Designing a minibinder against a DUF3263 protein

The target is a DUF3263 domain-containing protein, possibly just one domain of it. Its site is mostly helical, with exposed hydrophobic side chains bordered by arginines.

Target sequence: MEAGSEAGGGAADERRAGTDGLGARERGILALERRGFLGPGAKERAIREELGLSPVRYYQLLNALLDDARALAHDPVTVNRLRRVREARRTER

The starting minibinder has 67 residues in three helices: SDDDEEDFLEMMLEFVELMEKYGGDELFEEFSEKLRRARGEDNYEDAARRFYRRNRRRLLRLARRRR

Predicted complex (target, then binder):
């Protein structure tokens, strides 16, 4: 049926992100956001010990990741949930 | 509870965005240092909430003045 096509245009730049589009650090951030934490500081400890990040750096990276199309493609449930969390304060201000 | 965890997440996402846009490197470094000093204590979230409360009104005022 389909002969041919000009399937696609110049989206090649997005493929430069690596083999699966998202690095291990970014995957780790999204995975950590899917977990629950039991006490004060448990999330901070996991961020530091598992990802090697300060809390502030972690939330900087997370905020940027929520605008990254590769993150949305990788884990749309988590990214869409966190986008809604972020928007709650943006629109009320 | 779960609601408290999402509230902290909301706050942190808002605050790092405001600091990046309006607070400059000095405020960002000060926040990072305050949280580093709270590391290993049960109260790092409280340290973050206090810093946010002290600074958010100023950052929102700067956001309105965006020229």

All structures here are predicted, and the binding outcomes are computed from them rather than measured.

Binder helix 1 lies across target Y59, V85 and R89, helix 2 covers target P55 and V56, and helix 3 reaches target G41 and E44. Each round mutates the template, meaning the best binder so far.

Round 1 combines D7E, E10D and R39H. Binder D7 and E10 form salt bridges with target R89, while binder R39 rests against the like-charged target R48. What do the mutations do to the interaction? They are predicted to loosen it. Binder D10 keeps its bridge and H39 hydrogen-bonds to target E44 and R48, but E7 only grazes target R89. That lost bridge may matter, though no mutation is tested alone.

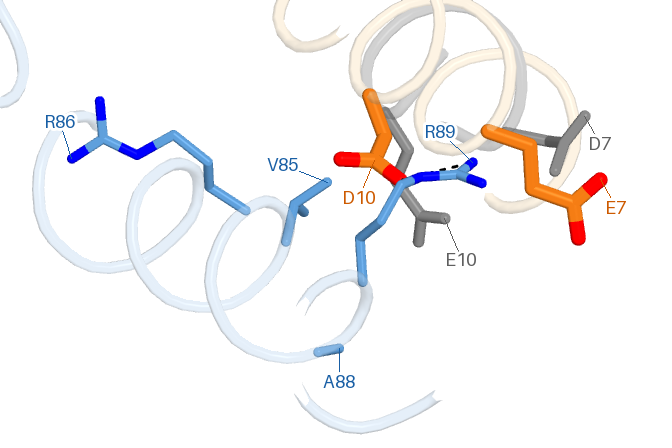
E10D and D7E near target V85 and R89, with old side chains gray, new ones orange and target residues blue. Throughout, dashed lines are the polar contacts of just the one model drawn; the description keeps to bonds found in a majority of the models.

Round 2 makes R36D in helix 2, where the arginine has no lasting target contact. Is this an improvement? No, predicted binding is on par, and the template stays. The aspartate forms a salt bridge with target R48, perhaps too exposed to water to add much.

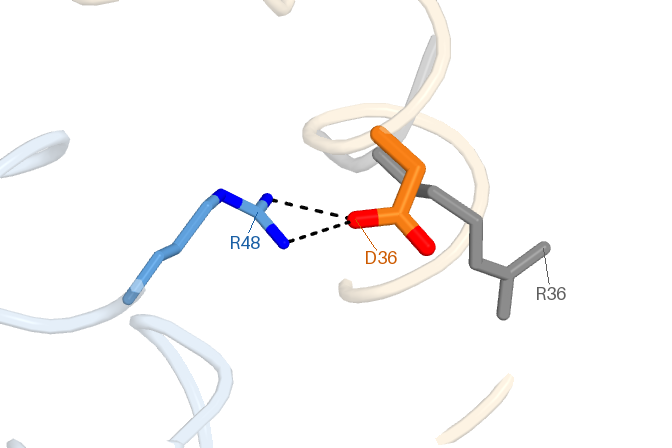
R36D beside target R48.

Round 3 tries R39F, replacing the binder's loop arginine next to target R48. Should binding hold or change? It is expected to change for the worse. The phenylalanine lies against target E44 and R48. Although the like-charge pairing is gone, a nonpolar ring may be a poor match for this charged patch.

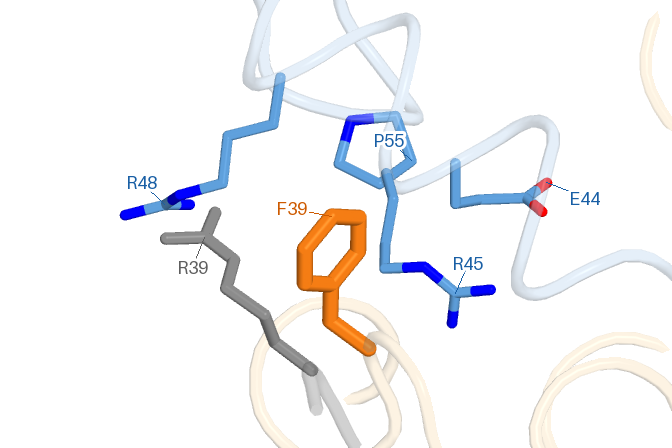
R39F with target E44, R45, R48 and P55.

Round 4 brings L9M to helix 1, where the leucine touches target Y59 and V85. Does it impair binding? No, modelled binding is intact, though the mutation is not kept. Methionine meets target L82 instead, apparently trading one hydrophobic contact for a comparable one.

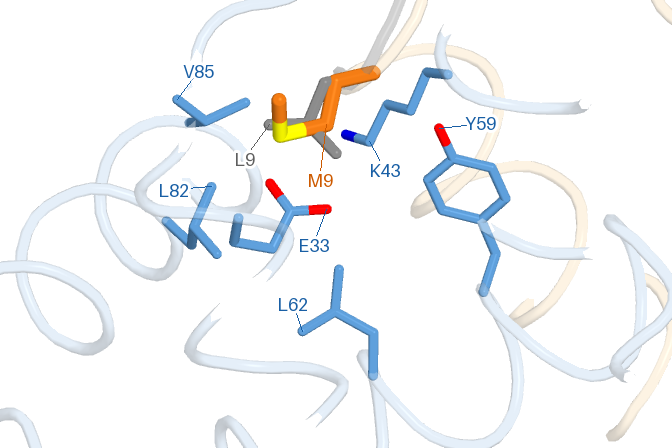
L9M among target Y59, L82 and V85.

Round 5 joins M11Y, R39Y and Y44V. Binder M11 skims target R89, R39 adjoins target R48, and Y44 nestles against target G41, E44 and P55. Is binding compromised? Yes, severely, in the prediction. The variant cannot be placed reliably on the target, so its contacts are unknown. Losing the broad ring of binder Y44 is one possible cause.

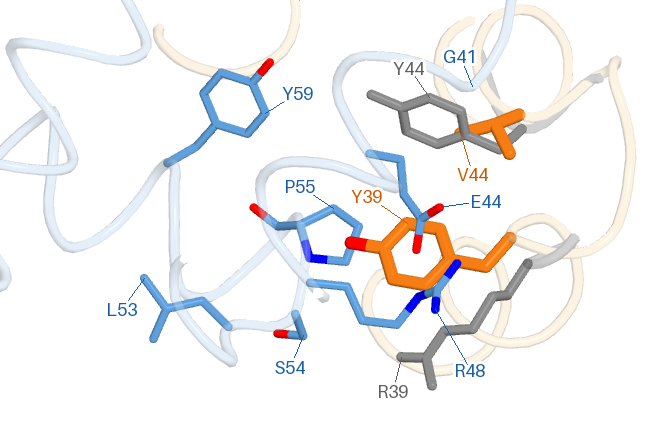
R39Y and Y44V, laid onto the earlier design's pose, near target E44, R48 and P55.

Round 6 makes E5N in helix 1, where the glutamate only brushes target F37. How does binding change? It gets a predicted boost, and E5N enters the template. Asparagine hydrogen-bonds to the backbone of target F37 and sits against target G39. Its short amide probably suits this loop because, unlike a carboxylate, it can donate a hydrogen bond.

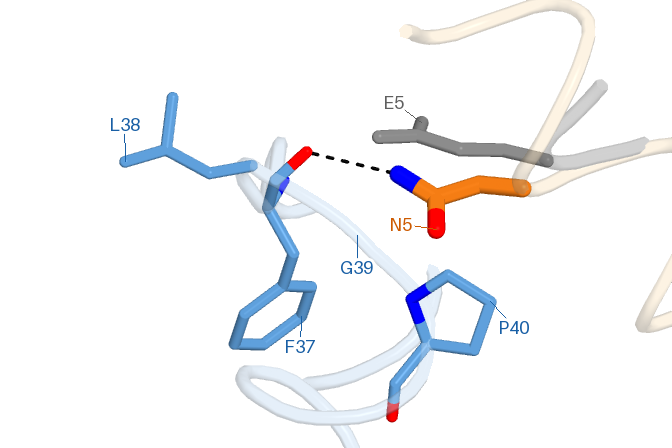
E5N beside target F37, L38, G39 and P40.

Round 7 combines M12L, R39K and R56P. Binder M12 leans on target Y59, R39 on target R48, and R56 has no regular partner. What happens to the interaction? It is predicted to loosen sharply. No dependable bound arrangement emerges. Proline may disrupt helix 3, since it lacks the backbone hydrogen a helix needs, but the other mutations could contribute.

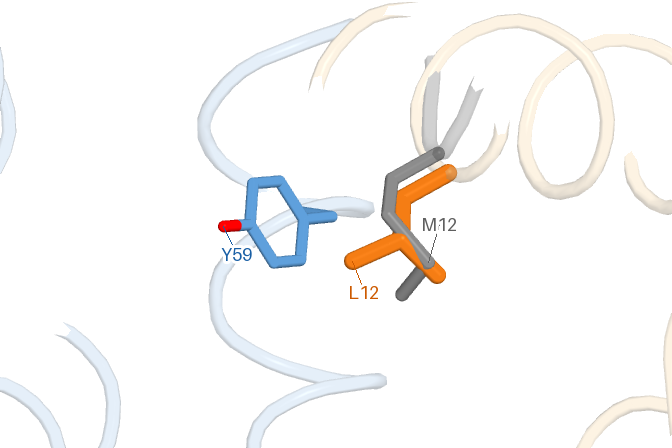
M12L next to target Y59.

Round 8 tries S32E in helix 2, where the serine scarcely reaches target V56. Is this an improvement? Yes, computed binding improves, and S32E joins E5N in the template. Glutamate hydrogen-bonds to target S54 and rests on target V56, probably thanks to its longer reach. Binder L13 also gains a backbone hydrogen bond to target N63.

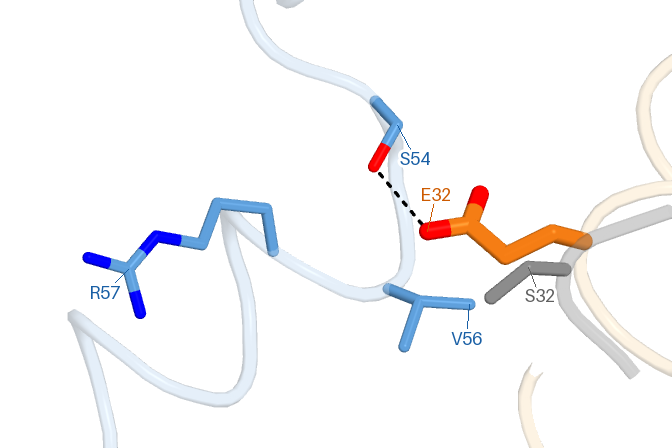
S32E with target S54, V56 and R57.

Round 9 makes E32P, replacing that glutamate at target S54 and V56. Should binding stay intact? It is expected to become far worse. Proline hardly meets target V56, and the hydrogen bonds to target S54 and N63 vanish. It offers no polar side chain and probably distorts helix 2 as well.

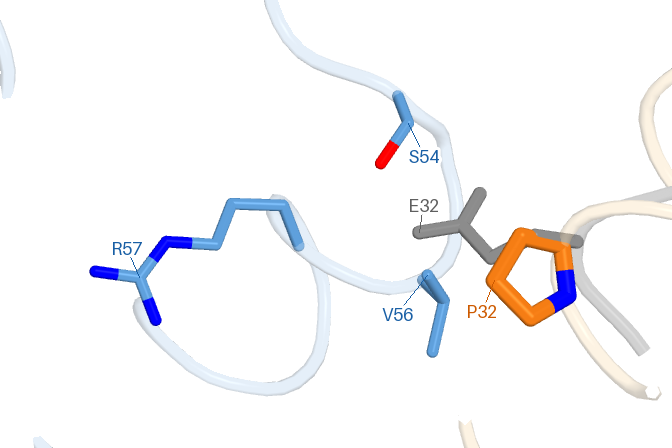
E32P with target S54, V56 and R57.

Round 10 groups E14F, V16I and E45K. Binder E14 touches target R89 and pairs with target R93, V16 covers target Y59 and Q60, and E45 meets target P40. Do they impair binding? Yes, predicted binding suffers. Binder F14 lies on target R89 and R90 without a salt bridge, I16 keeps the same partners, and K45 disengages. Binder F8 and Y44 also leave target P40, so the cost may be shared among several losses.

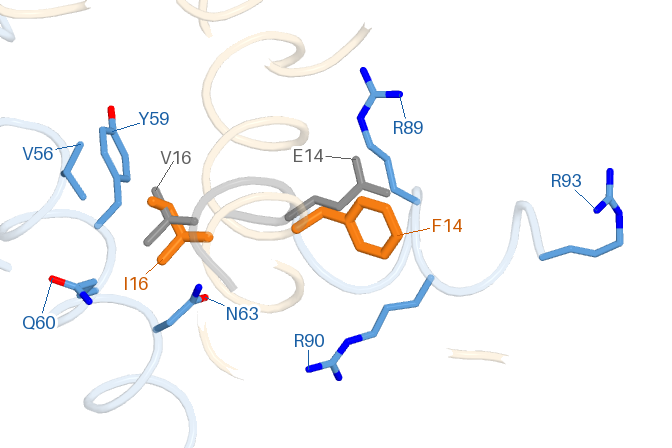
V16I and E14F near target Y59, Q60, R89, R90 and R93.

Round 11 applies R36D to the current template, whose R36 still has no settled target contact. Is binding compromised? No, it is modelled as about the same, and the template stands. The salt bridge to target R48 reappears, again with no evident benefit.

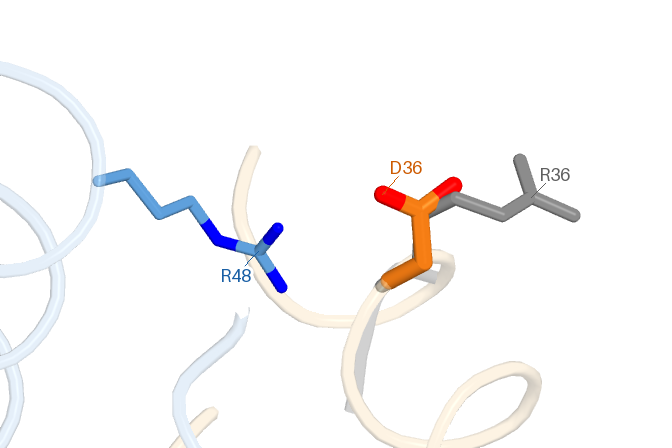
R36D and target R48.

Round 12 combines E10Q, M11F and E32Y. Binder E10 lies along target V85, A88 and R89, M11 grazes target R89, and E32 bonds to target S54. How does binding change? It erodes badly in the prediction. Binder Q10 retains target V85 and R89, F11 finds no partner, and Y32 merely brushes target S54. Losing that hydrogen bond and binder D7's bridge to target R89 plausibly contributes.

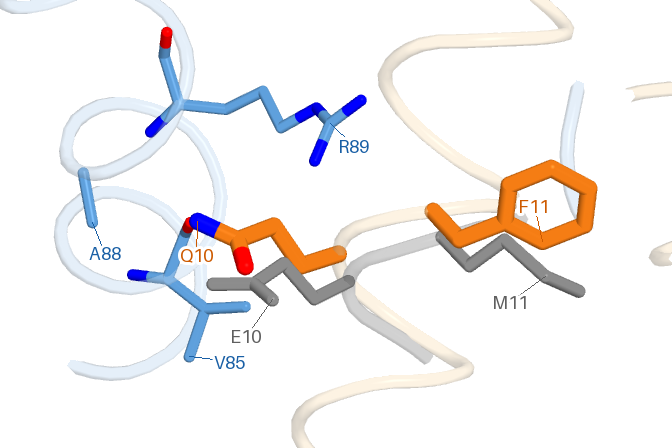
E10Q and M11F near target V85, A88 and R89.

Round 13 tries N5H, L13F and E32K. Binder N5 bonds to target F37, L13 sits on target L62 and R86, and E32 bonds to target S54. What do they do to the interaction? They loosen it greatly, as modelled. Binder H5 switches to target K43, F13 extends to target L66, and K32 keeps only target V56. The new contacts seemingly cannot replace the original hydrogen bonds, though the blame cannot be divided.

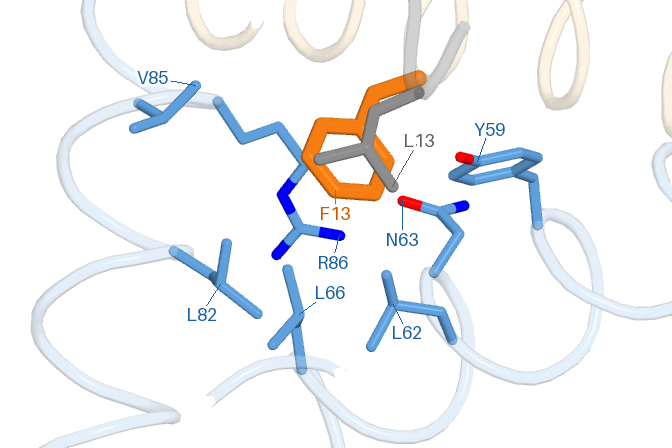
L13F among target L62, N63, L66 and R86.

Round 14 makes L9D, R39K and E45T. Binder L9 contacts target Y59, L82 and V85, R39 adjoins target R48, and E45 touches target P40. Is this variant an improvement? No, it is predicted to be on par and is not adopted. Binder K39 loses contact, and T45 skims target P40 and G41. Binder D9, though near the like-charged target E33, forms a salt bridge with target K43 and a hydrogen bond with target Y59, which may offset the lost packing.

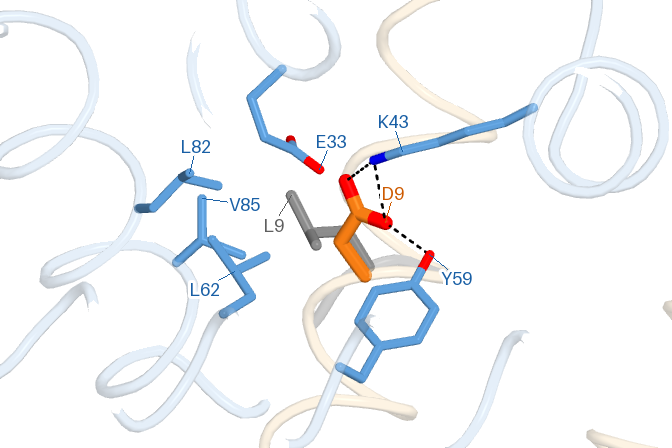
L9D among target E33, K43 and Y59.

Round 15 groups E20T, F28L and E45T. Binder E20 just reaches target Q60, F28 presses on target V56 and Q60, and E45 touches target P40. Should binding hold or change? It is expected to change for the better, and all three enter the template. Binder T20 hydrogen-bonds to target Q60, while L28 and T45 make only glancing contact. The new bond is a plausible reason, but its effect is not isolated.

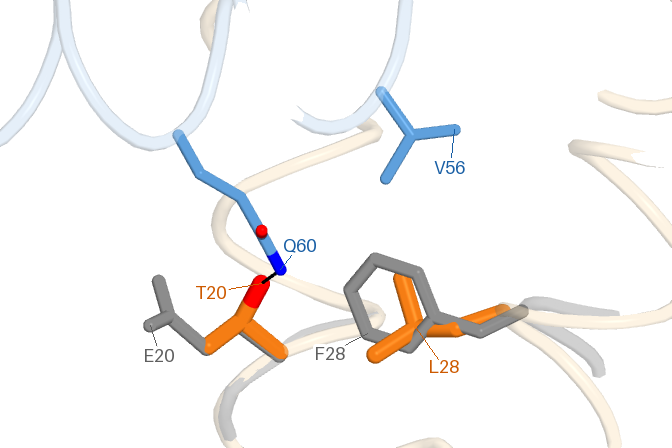
F28L and E20T beside target V56 and Q60.

Round 16 tests M11F alone, at a methionine that only grazes target R89. Does it impair binding? Yes, computed binding is impaired. Phenylalanine makes no lasting contact, and binder D7 and E17 lose their salt bridges to target R89 and R90. The bulky ring may shift how helix 1 sits.

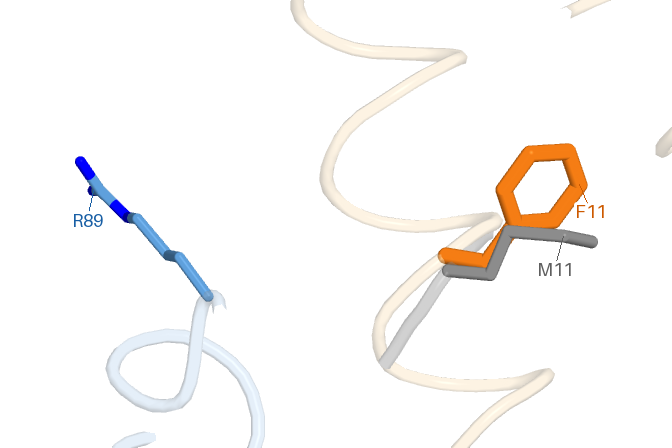
M11F near target R89.

Round 17 puts R36D on the updated template, where the arginine again has no stable target partner. Is binding compromised? No, predicted binding is intact, and the template is unchanged. The aspartate pairs with target R48 while binder E17 loses target R90, possibly an even exchange.

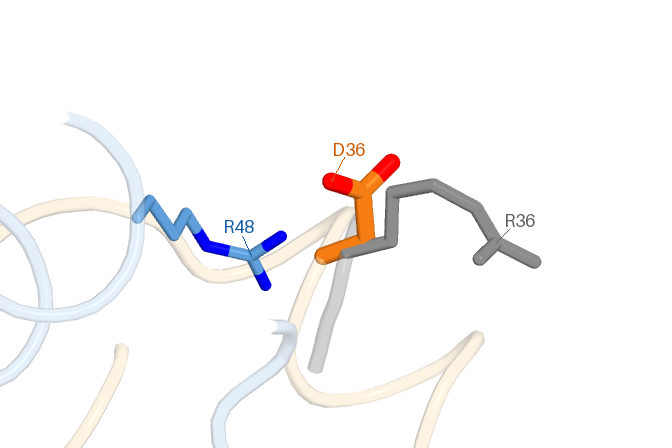
R36D shown with target R48.

Round 18 combines F8L, V16I and Y44V. Binder F8 rests on target P40, V16 on target Y59 and Q60, and Y44 on target P40, E44 and P55. How does binding change? It is predicted to erode steeply. Binder L8 keeps its partner and I16 adds target V56, but V44 retains only target E44. Binder D7's salt bridge and T20's hydrogen bond also go. Removing the tyrosine ring is a likely factor, as in round 5, though never tested alone.

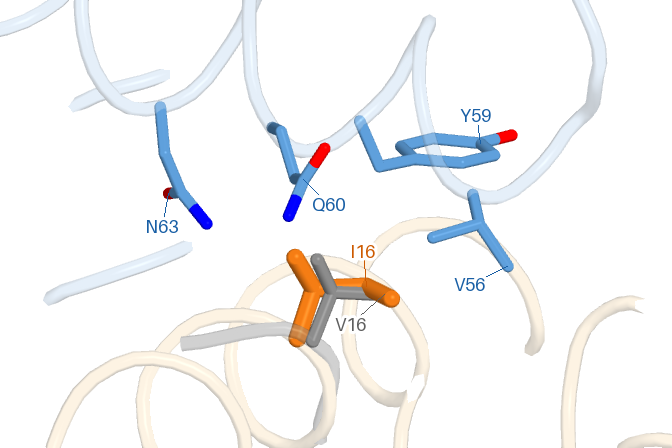
V16I among target V56, Y59, Q60 and N63.

Round 19 tests L9D alone, where the leucine now touches target V85. What does it do to the interaction? Nothing notable; the modelled interaction holds, and the template keeps leucine. Aspartate again engages target K43 and Y59 close to target E33, suggesting that polar contacts can stand in for packing here.

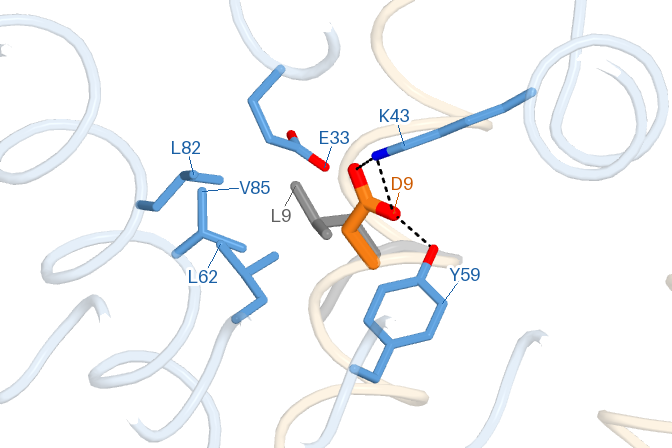
L9D with target E33, K43, Y59 and V85.

The best design comes from round 15 and carries E5N, E20T, F28L, S32E and E45T. It is predicted to bind far better than the start, with a confidently modelled interface.

Final sequence: SDDDNEDFLEMMLEFVELMTKYGGDELLEEFEEKLRRARGEDNYTDAARRFYRRNRRRLLRLARRRR

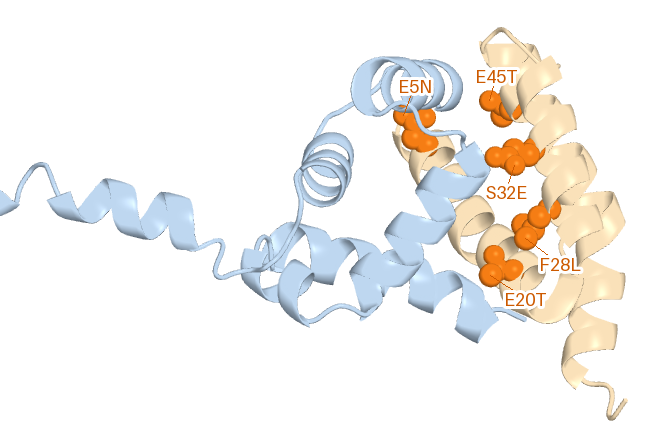
The final complex, with the target pale blue, the binder pale orange and side chains that differ from the start as orange spheres.

The predictions favor a hydrophobic core edged with well-placed hydrogen bonds. Binder M12, L13 and V16 cover target Y59 and L62, binder F31 and L35 cover target V56 and P55, and the large ring of binder Y44 spans target P40, E44 and P55. The clearest gains come from asparagine at binder position 5, facing the target F37 backbone, and glutamate at 32, facing target S54. Threonine at 20, facing target Q60, is favored as part of a group. Acidic binder D7 and E17 complement target R89 and R90.

Binder position 9 accepts leucine, methionine or aspartate, and an added salt bridge from position 36 brings no predicted gain. The predictions disfavor proline in helix 2 and phenylalanine at binder positions 11 or 39. Less certainly, they argue against shrinking binder Y44 or disturbing the bridge from binder D7 to target R89.